A minibinder for a Burkholderiaceae PTS EIIA type-2 domain

The binder covered a patch of this PTS EIIA type-2 domain-containing protein where a helical face, part hydrophobic and part basic, meets neighbouring loops and a strand. All structures and outcomes described here were computed, and none was measured.

Target sequence: MDSTASNEKGGDTLAQLITQDHVLLGLQAADRQALFVELGRFFEQHHGLSAAAVTTGLQTREALGSTGLGQGVAVPHGQIKGLRHALALYVRPATPISFDAPDGHPVTDMVVLLVPQWANSAHLRLLADVARHFCDHHFREQLHACVDTRAVCQLFTGYCVLDDAANGVAGR

Starting binder, 63 residues: MIDKVDEKLFKELLDELGPKASDENKDIAKQFIRIVKFDFRAYIKKKKEKERKRKKRKERRKQ

A model of the two together, with the target as the first chain:
């Protein structure tokens, strides 16, 4: 086995970032504030980040304008002090959470993105990835129907391959 | 100069979302574009302010 995995941080697509450990099914949170607190606890326990920094980074971005997209999906995100590489998490809350989305529907599926404070083009590419997925009605239905973490990861992996092939042919 | 590179990337994002959104997904695409525009503008504003402050300090030290 050679050393390629350890020498490069791979391209940061959602399929690469949403591993089985980054799929939370049935997260208990009564509202957006409770959600961000629970996410802070998760990233502290699993990545050693400050729970307060994660919670505050997500709250600060959300206060500027809702990250609810409509149709039951949201993309909570924030710049996190001390973070060196982007992190992504798929979350399905146990009970739908109000996000003040433009269509008034509560959120049942979300992708959470944490990015370094020196946010630049890398986080725009991750947001584009989320947009590609969530703008696809069939993907949203398949995602919500996944019953375990492996199914979620497989869905993200299969979707990303098709989009790259279609976009790469034109030389865009 | 820095704005030109960031604007090209932003335009590439808009091109990916705009023409390919179906009628049923167009509202999601619009909200996503709005989210990205806020993040992008905030990032560029911070970058320009840091460059202006750095230039002011260098000019004062020359005198």
């Amino acid at each position: 086995m050679d050393s390629t995995a350890s020498n490069e941080k791979g391209g940061d697509t959602l399929a690469q970032l949403i591993t089985q450990d980054h799929v939370l099914l049935g997260l208990q949170a009564a509202d957006r504030q409770a959600l961000f607190v629970e996410l802070g606890r998760f990233f502290e326990q699993h990545h050693g980040l400050s729970a307060a920094a994660v919670t505050t980074g997500l709250q600060t971005r959300e206060a500027l304008g809702s990250t609810g997209l409509g149709q039951g999906v949201a993309v909570p995100h924030g710049q996190i002090k001390g973070l060196r590489h982007a992190l992504a998490l798929y979350v399905r809350p146990a009970t739908p959470i109000s996000f003040d989305a433009p269509d008034g529907h509560p959120v049942t599926d979300m992708v959470v993105l944490l990015v370094p404070q020196w946010a630049n083009s890398a986080h725009l590419r991750l947001l584009a990835d989320v947009a590609r997925h969530f703008c696809d009605h069939h993907f949203r239905e398949q995602l919500h129907a996944c019953v375990d973490t492996r199914a979620v990861c497989q869905l993200f992996t299969g979707y990303c391959v098709l989009d790259d092939a279609a976009n790469g042919v034109a030389g865009r | 100069m820095i704005d030109k590179v960031d604007e090209k990337l932003f335009k590439e994002l808009l091109d990916e979302l705009g023409p390919k959104a179906s009628d049923e997904n167009k509202d999601i695409a619009k909200q996503f574009i709005r989210i990205v525009k806020f993040d992008f503008r905030a990032y560029i504003k911070k970058k320009k302010e840091k460059e202006r402050k750095r230039k002011k300090r260098k000019e004062r030290r020359k005198q």

At the start, the binder's first helix lay against target A128, A131 and R132. Its third helix ran from I28, beside target L69 and C135, through F32, on target L127 and A131, to D39, paired with target R61. Each design was made from the best one so far, the incumbent, and compared with it. Substitutions always refer to the binder.

Design 1. With D23→T/K47→Q, predicted affinity increased relative to the starting binder. Neither position, in the second and third helices respectively, touched the target steadily before or after. Both substitutions removed a charge, but the contacts did not explain the gain. The pair was carried forward.

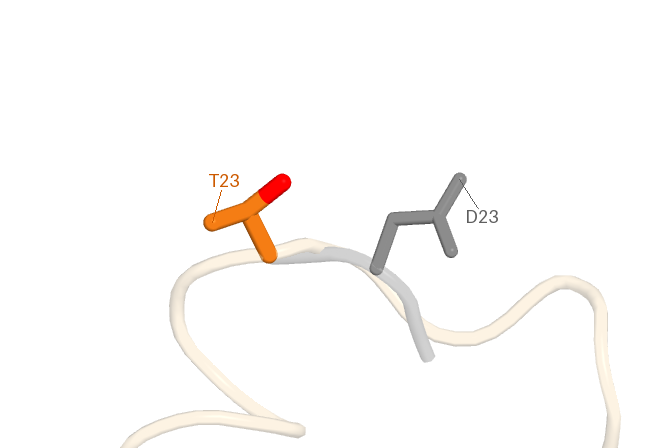
D23→T, with no target residue near enough to draw; close-ups show the old side chain in gray, the new in orange and target residues in blue. Each close-up shows one of several predicted models, with close polar atoms joined by dashes; the text counts only contacts that most of the models share.

Design 2. Between the incumbent and the E16→K/D39→N variant, neither was predicted to bind better. In the first helix, K16 replaced a salt bridge to target R132 with a like-charge approach. In the third, N39 gave up the salt bridge to target R61 but hydrogen-bonded to both R61 and H77. Neither charge pair appeared essential, and the incumbent stayed.

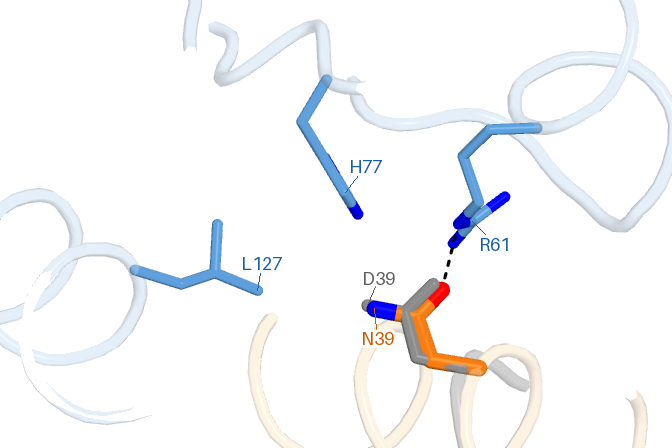
D39→N with target R61, H77 and L127.

Design 3. With E16→Y/I28→Y, the binder's modelled hold loosened greatly. Y16 traded the salt bridge to target R132 for a hydrogen bond and added packing on A128. Y28 kept the isoleucine's partners and also reached target G70 and V73. The pose shifted, and binder D39 stopped packing on target R61. The ring at 28 may have been too bulky for its site, though its effect was not separated from that of Y16.

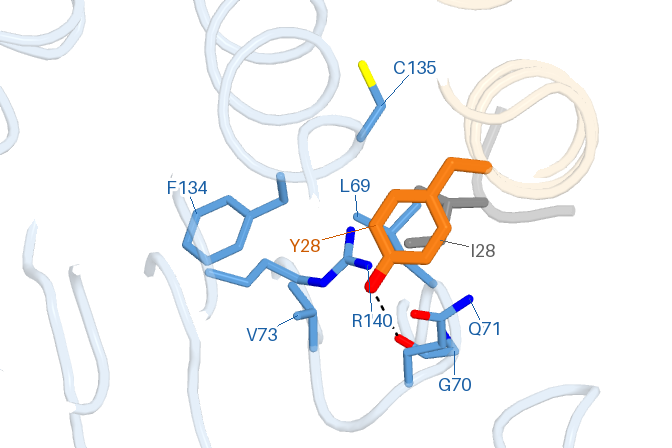
I28→Y among target L69, G70, Q71, V73, F134, C135 and R140.

Design 4. Carrying L17→V/I35→V, the binder was predicted to bind worse than the incumbent. V17 still met target C135. In the third helix, V35 kept the backbone hydrogen bond to target R61 and the packing on T67, but no longer reached L69. Both side chains lost a carbon, and thinner hydrophobic packing was a plausible cause.

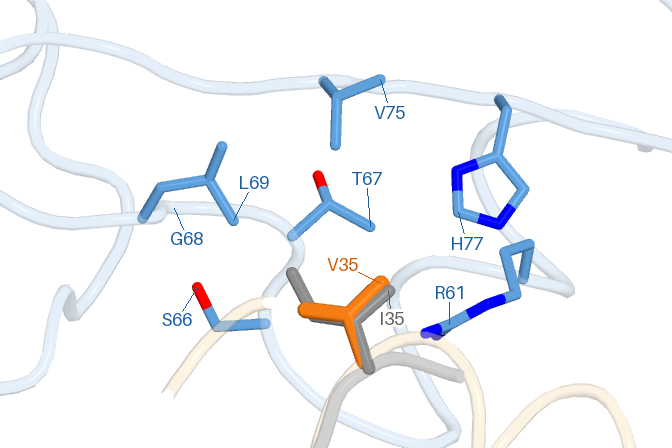
I35→V with target R61, T67 and L69.

Design 5. The L13→A/S22→Y form was predicted to grip the target more tightly. L13, in the first helix, had rested on target R132, whereas A13 only grazed L124; position 22 made no steady contact either way. The pose shifted, and binder E16 moved its salt bridge from target R132 to R125 while gaining a backbone hydrogen bond to R132. The helix may have settled more favorably, though neither substitution was tested alone. This became the incumbent.

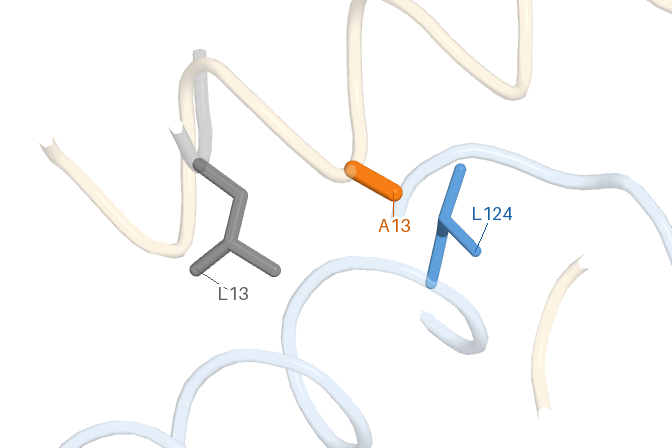
L13→A near target L124, with the old binder laid onto the new pose.

Design 6. Incorporating E24→L/Q31→V left predicted affinity about the same. L24, in the second helix, removed an acid from beside target D136 but only brushed C135. V31, in the third, lost a hydrogen bond to the target G68 backbone and kept the packing on L69 and P102. Small gains and losses may have cancelled, and the incumbent stayed.

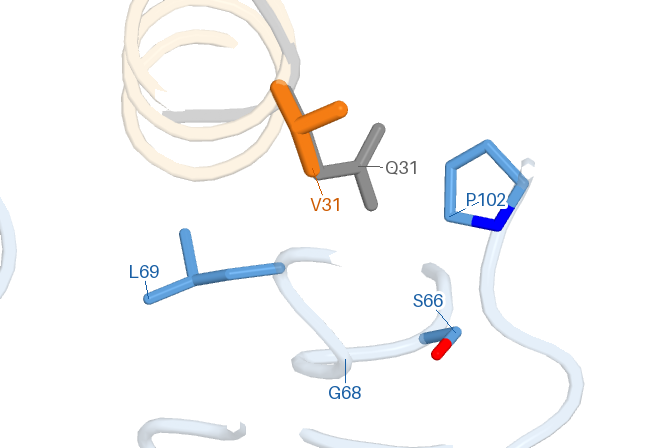
Q31→V with target S66, G68, L69 and P102.

Design 7. For F10→N/D27→Y, computed affinity rose above the incumbent's. Position 10 had no steady contact before or after. D27, early in the third helix, had only skimmed target L69 and Q71, while Y27 lay against D103 and hydrogen-bonded to its backbone. Binder I28 and F32 also gained packing on target F134 and L124, respectively. A neutral ring plausibly suited this acidic loop better than a carboxylate, although N10 may have contributed. Both substitutions were carried forward.

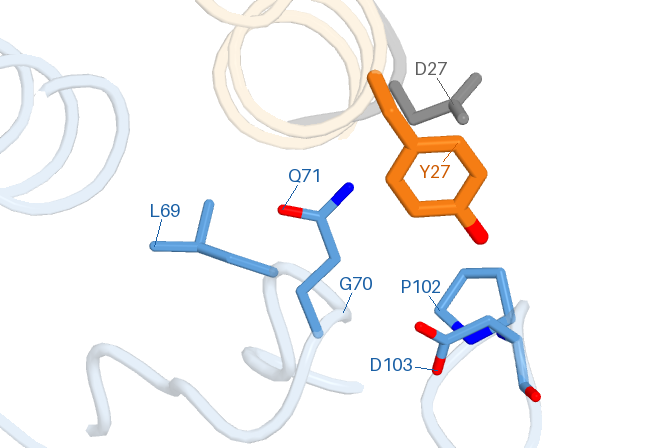
D27→Y beside target L69, Q71, P102 and D103.

Design 8. Set side by side, the L17→I/Y43→F variant and the incumbent were predicted to bind about equally. I17 preserved the leucine's packing on target A131 and R132 and its backbone hydrogen bond to R132, as might be expected of an isomer. F43, farther along the third helix, newly met target W118 and A119 without evident benefit. Neither was kept.

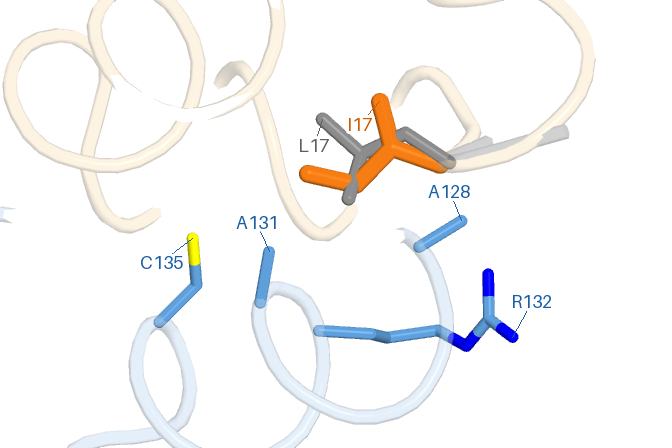
L17→I with target A128, A131, R132 and C135.

Design 9. With A21→G/N25→L, the predicted hold became far weaker. A21, in the second helix, had sat against target R132 and C135; glycine lost that packing and only grazed H137. In the following loop, L25 could not make the asparagine's hydrogen bond to target Q71 and scarcely reached C135. Binder E16 also came away from target L124, R125 and A128, suggesting that the disturbance spread to the first helix.

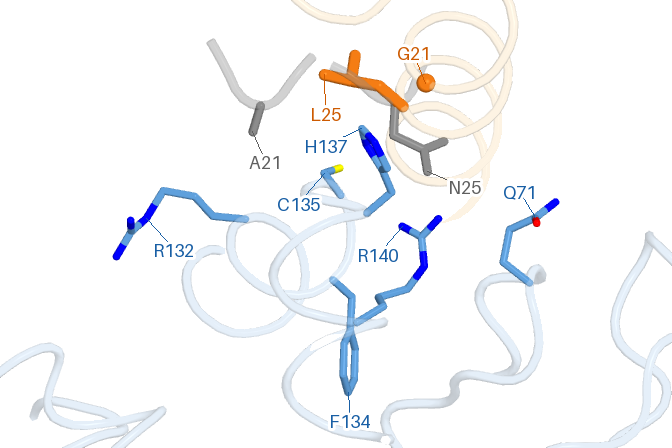
N25→L and A21→G with target Q71, R132, C135 and H137.

Design 10. Carrying A13→I/Q31→R, the binder was expected to bind much like the incumbent. I13 touched target L124 as lightly as alanine had. R31 kept the packing on target L69 and P102 and hydrogen-bonded to the backbone of S66 and G68, while binder R34 lost those same bonds. One arginine seemed simply to replace the other, and the incumbent stayed.

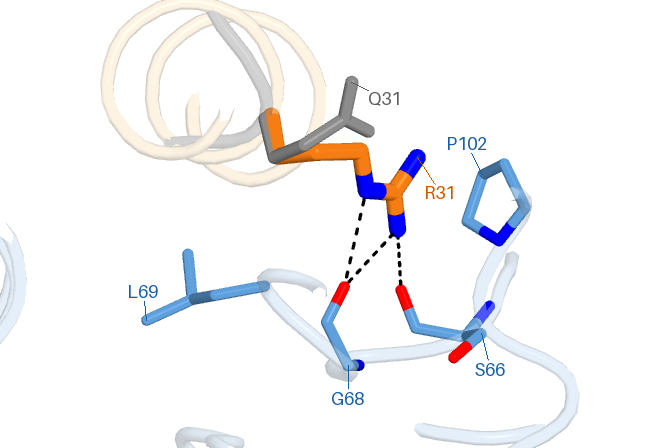
Q31→R with target S66, G68, L69 and P102.

Design 11. The A29→L/F38→L form gripped far less tightly in the prediction. Both positions lay in the third helix. L29, like alanine, made only glancing contact with target C135. F38 had covered target L64 and G65, but leucine reached only G65. Binder F32 also lost target L124, and R34 lost P102. Removing the broad ring probably cost useful packing, and the larger residue at 29 may have added strain.

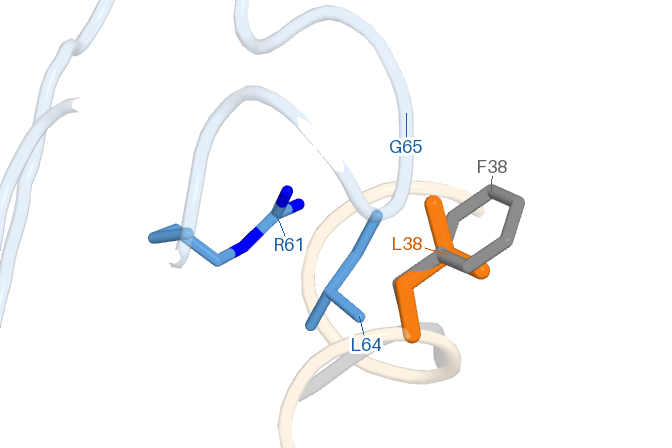
F38→L with target R61, L64 and G65.

Design 12. Incorporating N25→R/V36→I reduced predicted affinity. I36 lay on target L124 as valine had. R25 still met target C135 but lost the hydrogen bond to Q71, and binder E16 again left target L124, R125 and A128. A new salt bridge between binder E24 and target R140 did not make up the difference. The resemblance to design 9 pointed to the loss of N25.

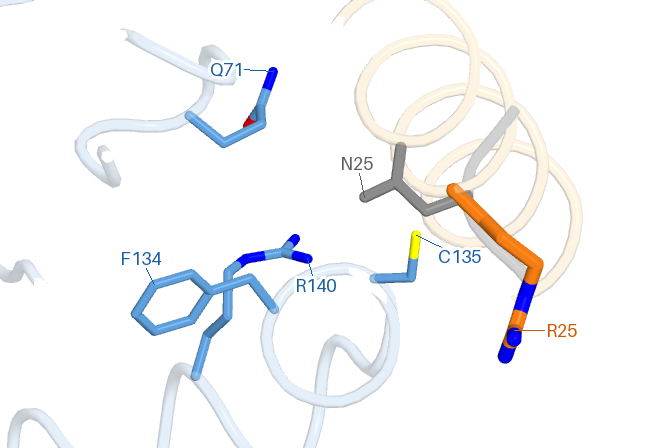
N25→R with target Q71, F134, C135 and R140.

Design 13. For Q31→W/R34→N, modelled affinity roughly matched the incumbent's. W31 lay on target L69 and P102, as glutamine had. The short N34 lost the arginine's hydrogen bonds to the target S66 and G68 backbone and its packing on P102. Binder Y27 also left target D103, while F40 gained N120 and H123. New packing may have offset the losses, and the incumbent stayed.

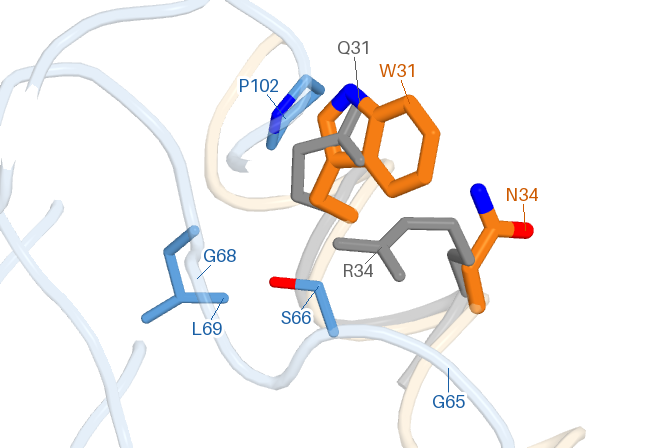
Q31→W and R34→N with target S66, G68, L69 and P102.

Design 14. Of the incumbent and the E16→D/R34→E variant, the incumbent was the better predicted binder. The shorter D16 kept target L124 and the backbone bond to R132 but no longer packed on R125 or A128. E34 made no steady contact, and binder Y27 lost target D103. Since design 13 had tolerated losing the R34 contacts, the shorter reach at 16 or the new negative charge at 34 may have mattered more.

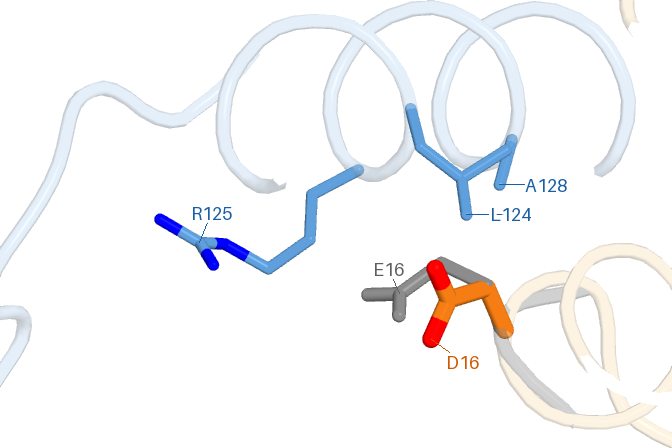
E16→D with target L124, R125 and A128.

Design 15. With A21→L/F38→L, the computed hold loosened. L21 kept target R132 but lost C135, and binder L17 lost its backbone hydrogen bond to R132, as though the larger side chain had nudged the helices apart. L38 again failed to reach target L64. This supported a role for the phenylalanine, though its replacement was never tested alone.

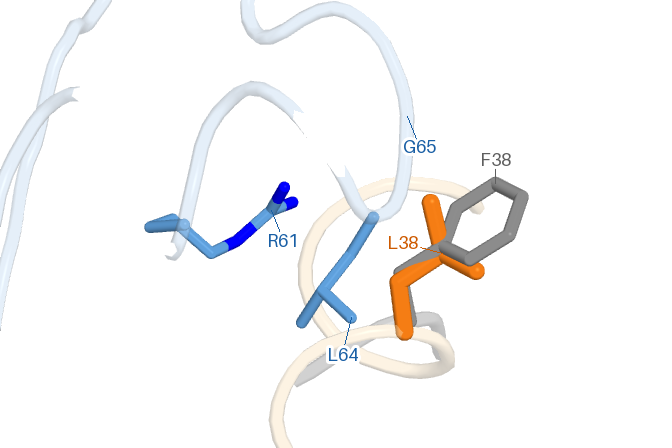
F38→L beside target R61, L64 and G65.

Design 16. Carrying N25→L/Y27→F, the binder was predicted to bind worse. L25 stayed on target C135 without the bond to Q71. F27 lay against target G70, P102 and D103 but, lacking a hydroxyl, lost the hydrogen bond to the D103 backbone. Binder E16 lost its packing, as it had whenever N25 was replaced, so the setback could not be assigned to the missing hydroxyl alone.

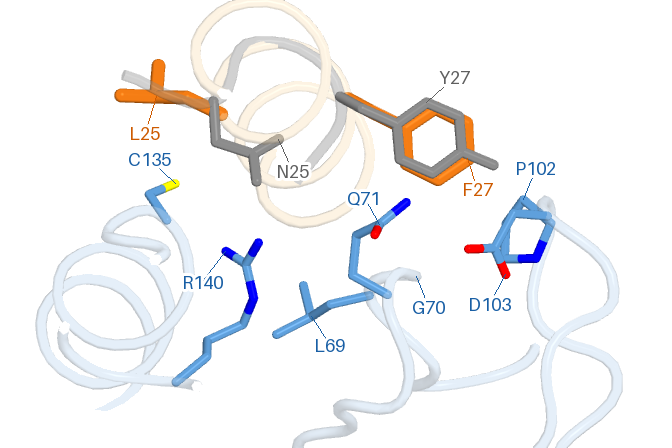
Y27→F and N25→L with target G70, Q71, P102, D103 and C135.

Design 17. The A13→Q/E24→P form had a far weaker predicted grip. Q13 made no steady target contact. P24 removed the like-charge approach to target D136 and met C135, but binder E16 came off target L124, R125 and A128. Leucine at 24 had been tolerated, so proline's restricted backbone may have distorted the end of the second helix; Q13 could also have contributed.

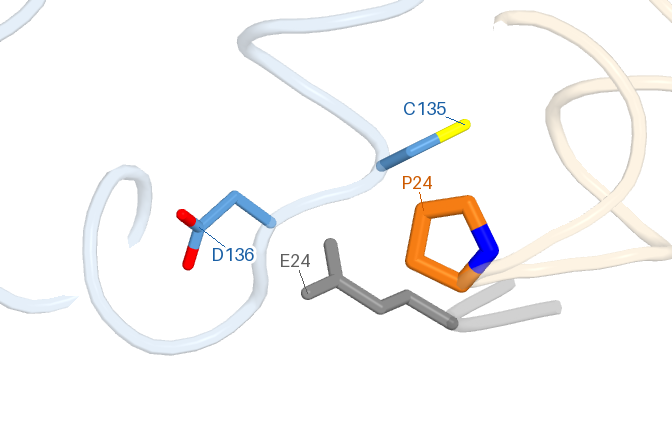
E24→P with target C135 and D136.

Design 7 was the best overall, carrying F10→N/L13→A/S22→Y/D23→T/D27→Y/K47→Q. It was predicted to bind far better than the starting binder, and its modelled interface was confident.

Final binder: MIDKVDEKLNKEALDELGPKAYTENKYIAKQFIRIVKFDFRAYIKKQKEKERKRKKRKERRKQ

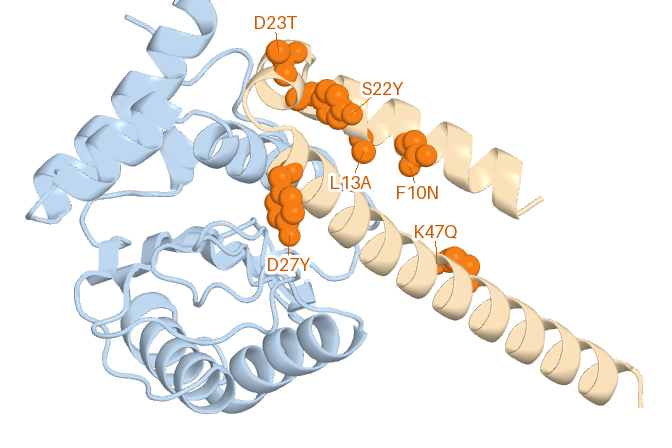
The final complex, with the target in pale blue, the binder in pale orange and side chains that differ from the start as orange spheres.

The predictions favored a hydrophobic third helix on the binder: I28 against target L69, F134 and C135; F32 against L124, L127, A128 and A131; I35 against T67 and L69; and an aromatic F38 over L64 and G65. Around this core they favored Y27 at target D103, N25 bonded to Q71, a small A21 against R132 and C135, leucine or isoleucine at 17, and E16 lying along L124, R125 and A128. Binder D39 met target R61, H77 and H123, though asparagine was tolerated there in an earlier pose. Position 31 accepted valine, arginine and tryptophan, all resting on target L69 and P102.

Substitutions came in pairs, so these preferences remained inferences. The predictions argued against replacing N25, shortening I35 or F38, and introducing tyrosine at 28, glycine or leucine at 21, proline at 24, or D16 together with E34. Added contacts and salt bridges did not reliably improve predicted binding, and the weaker designs often had the first helix losing its packing on the target.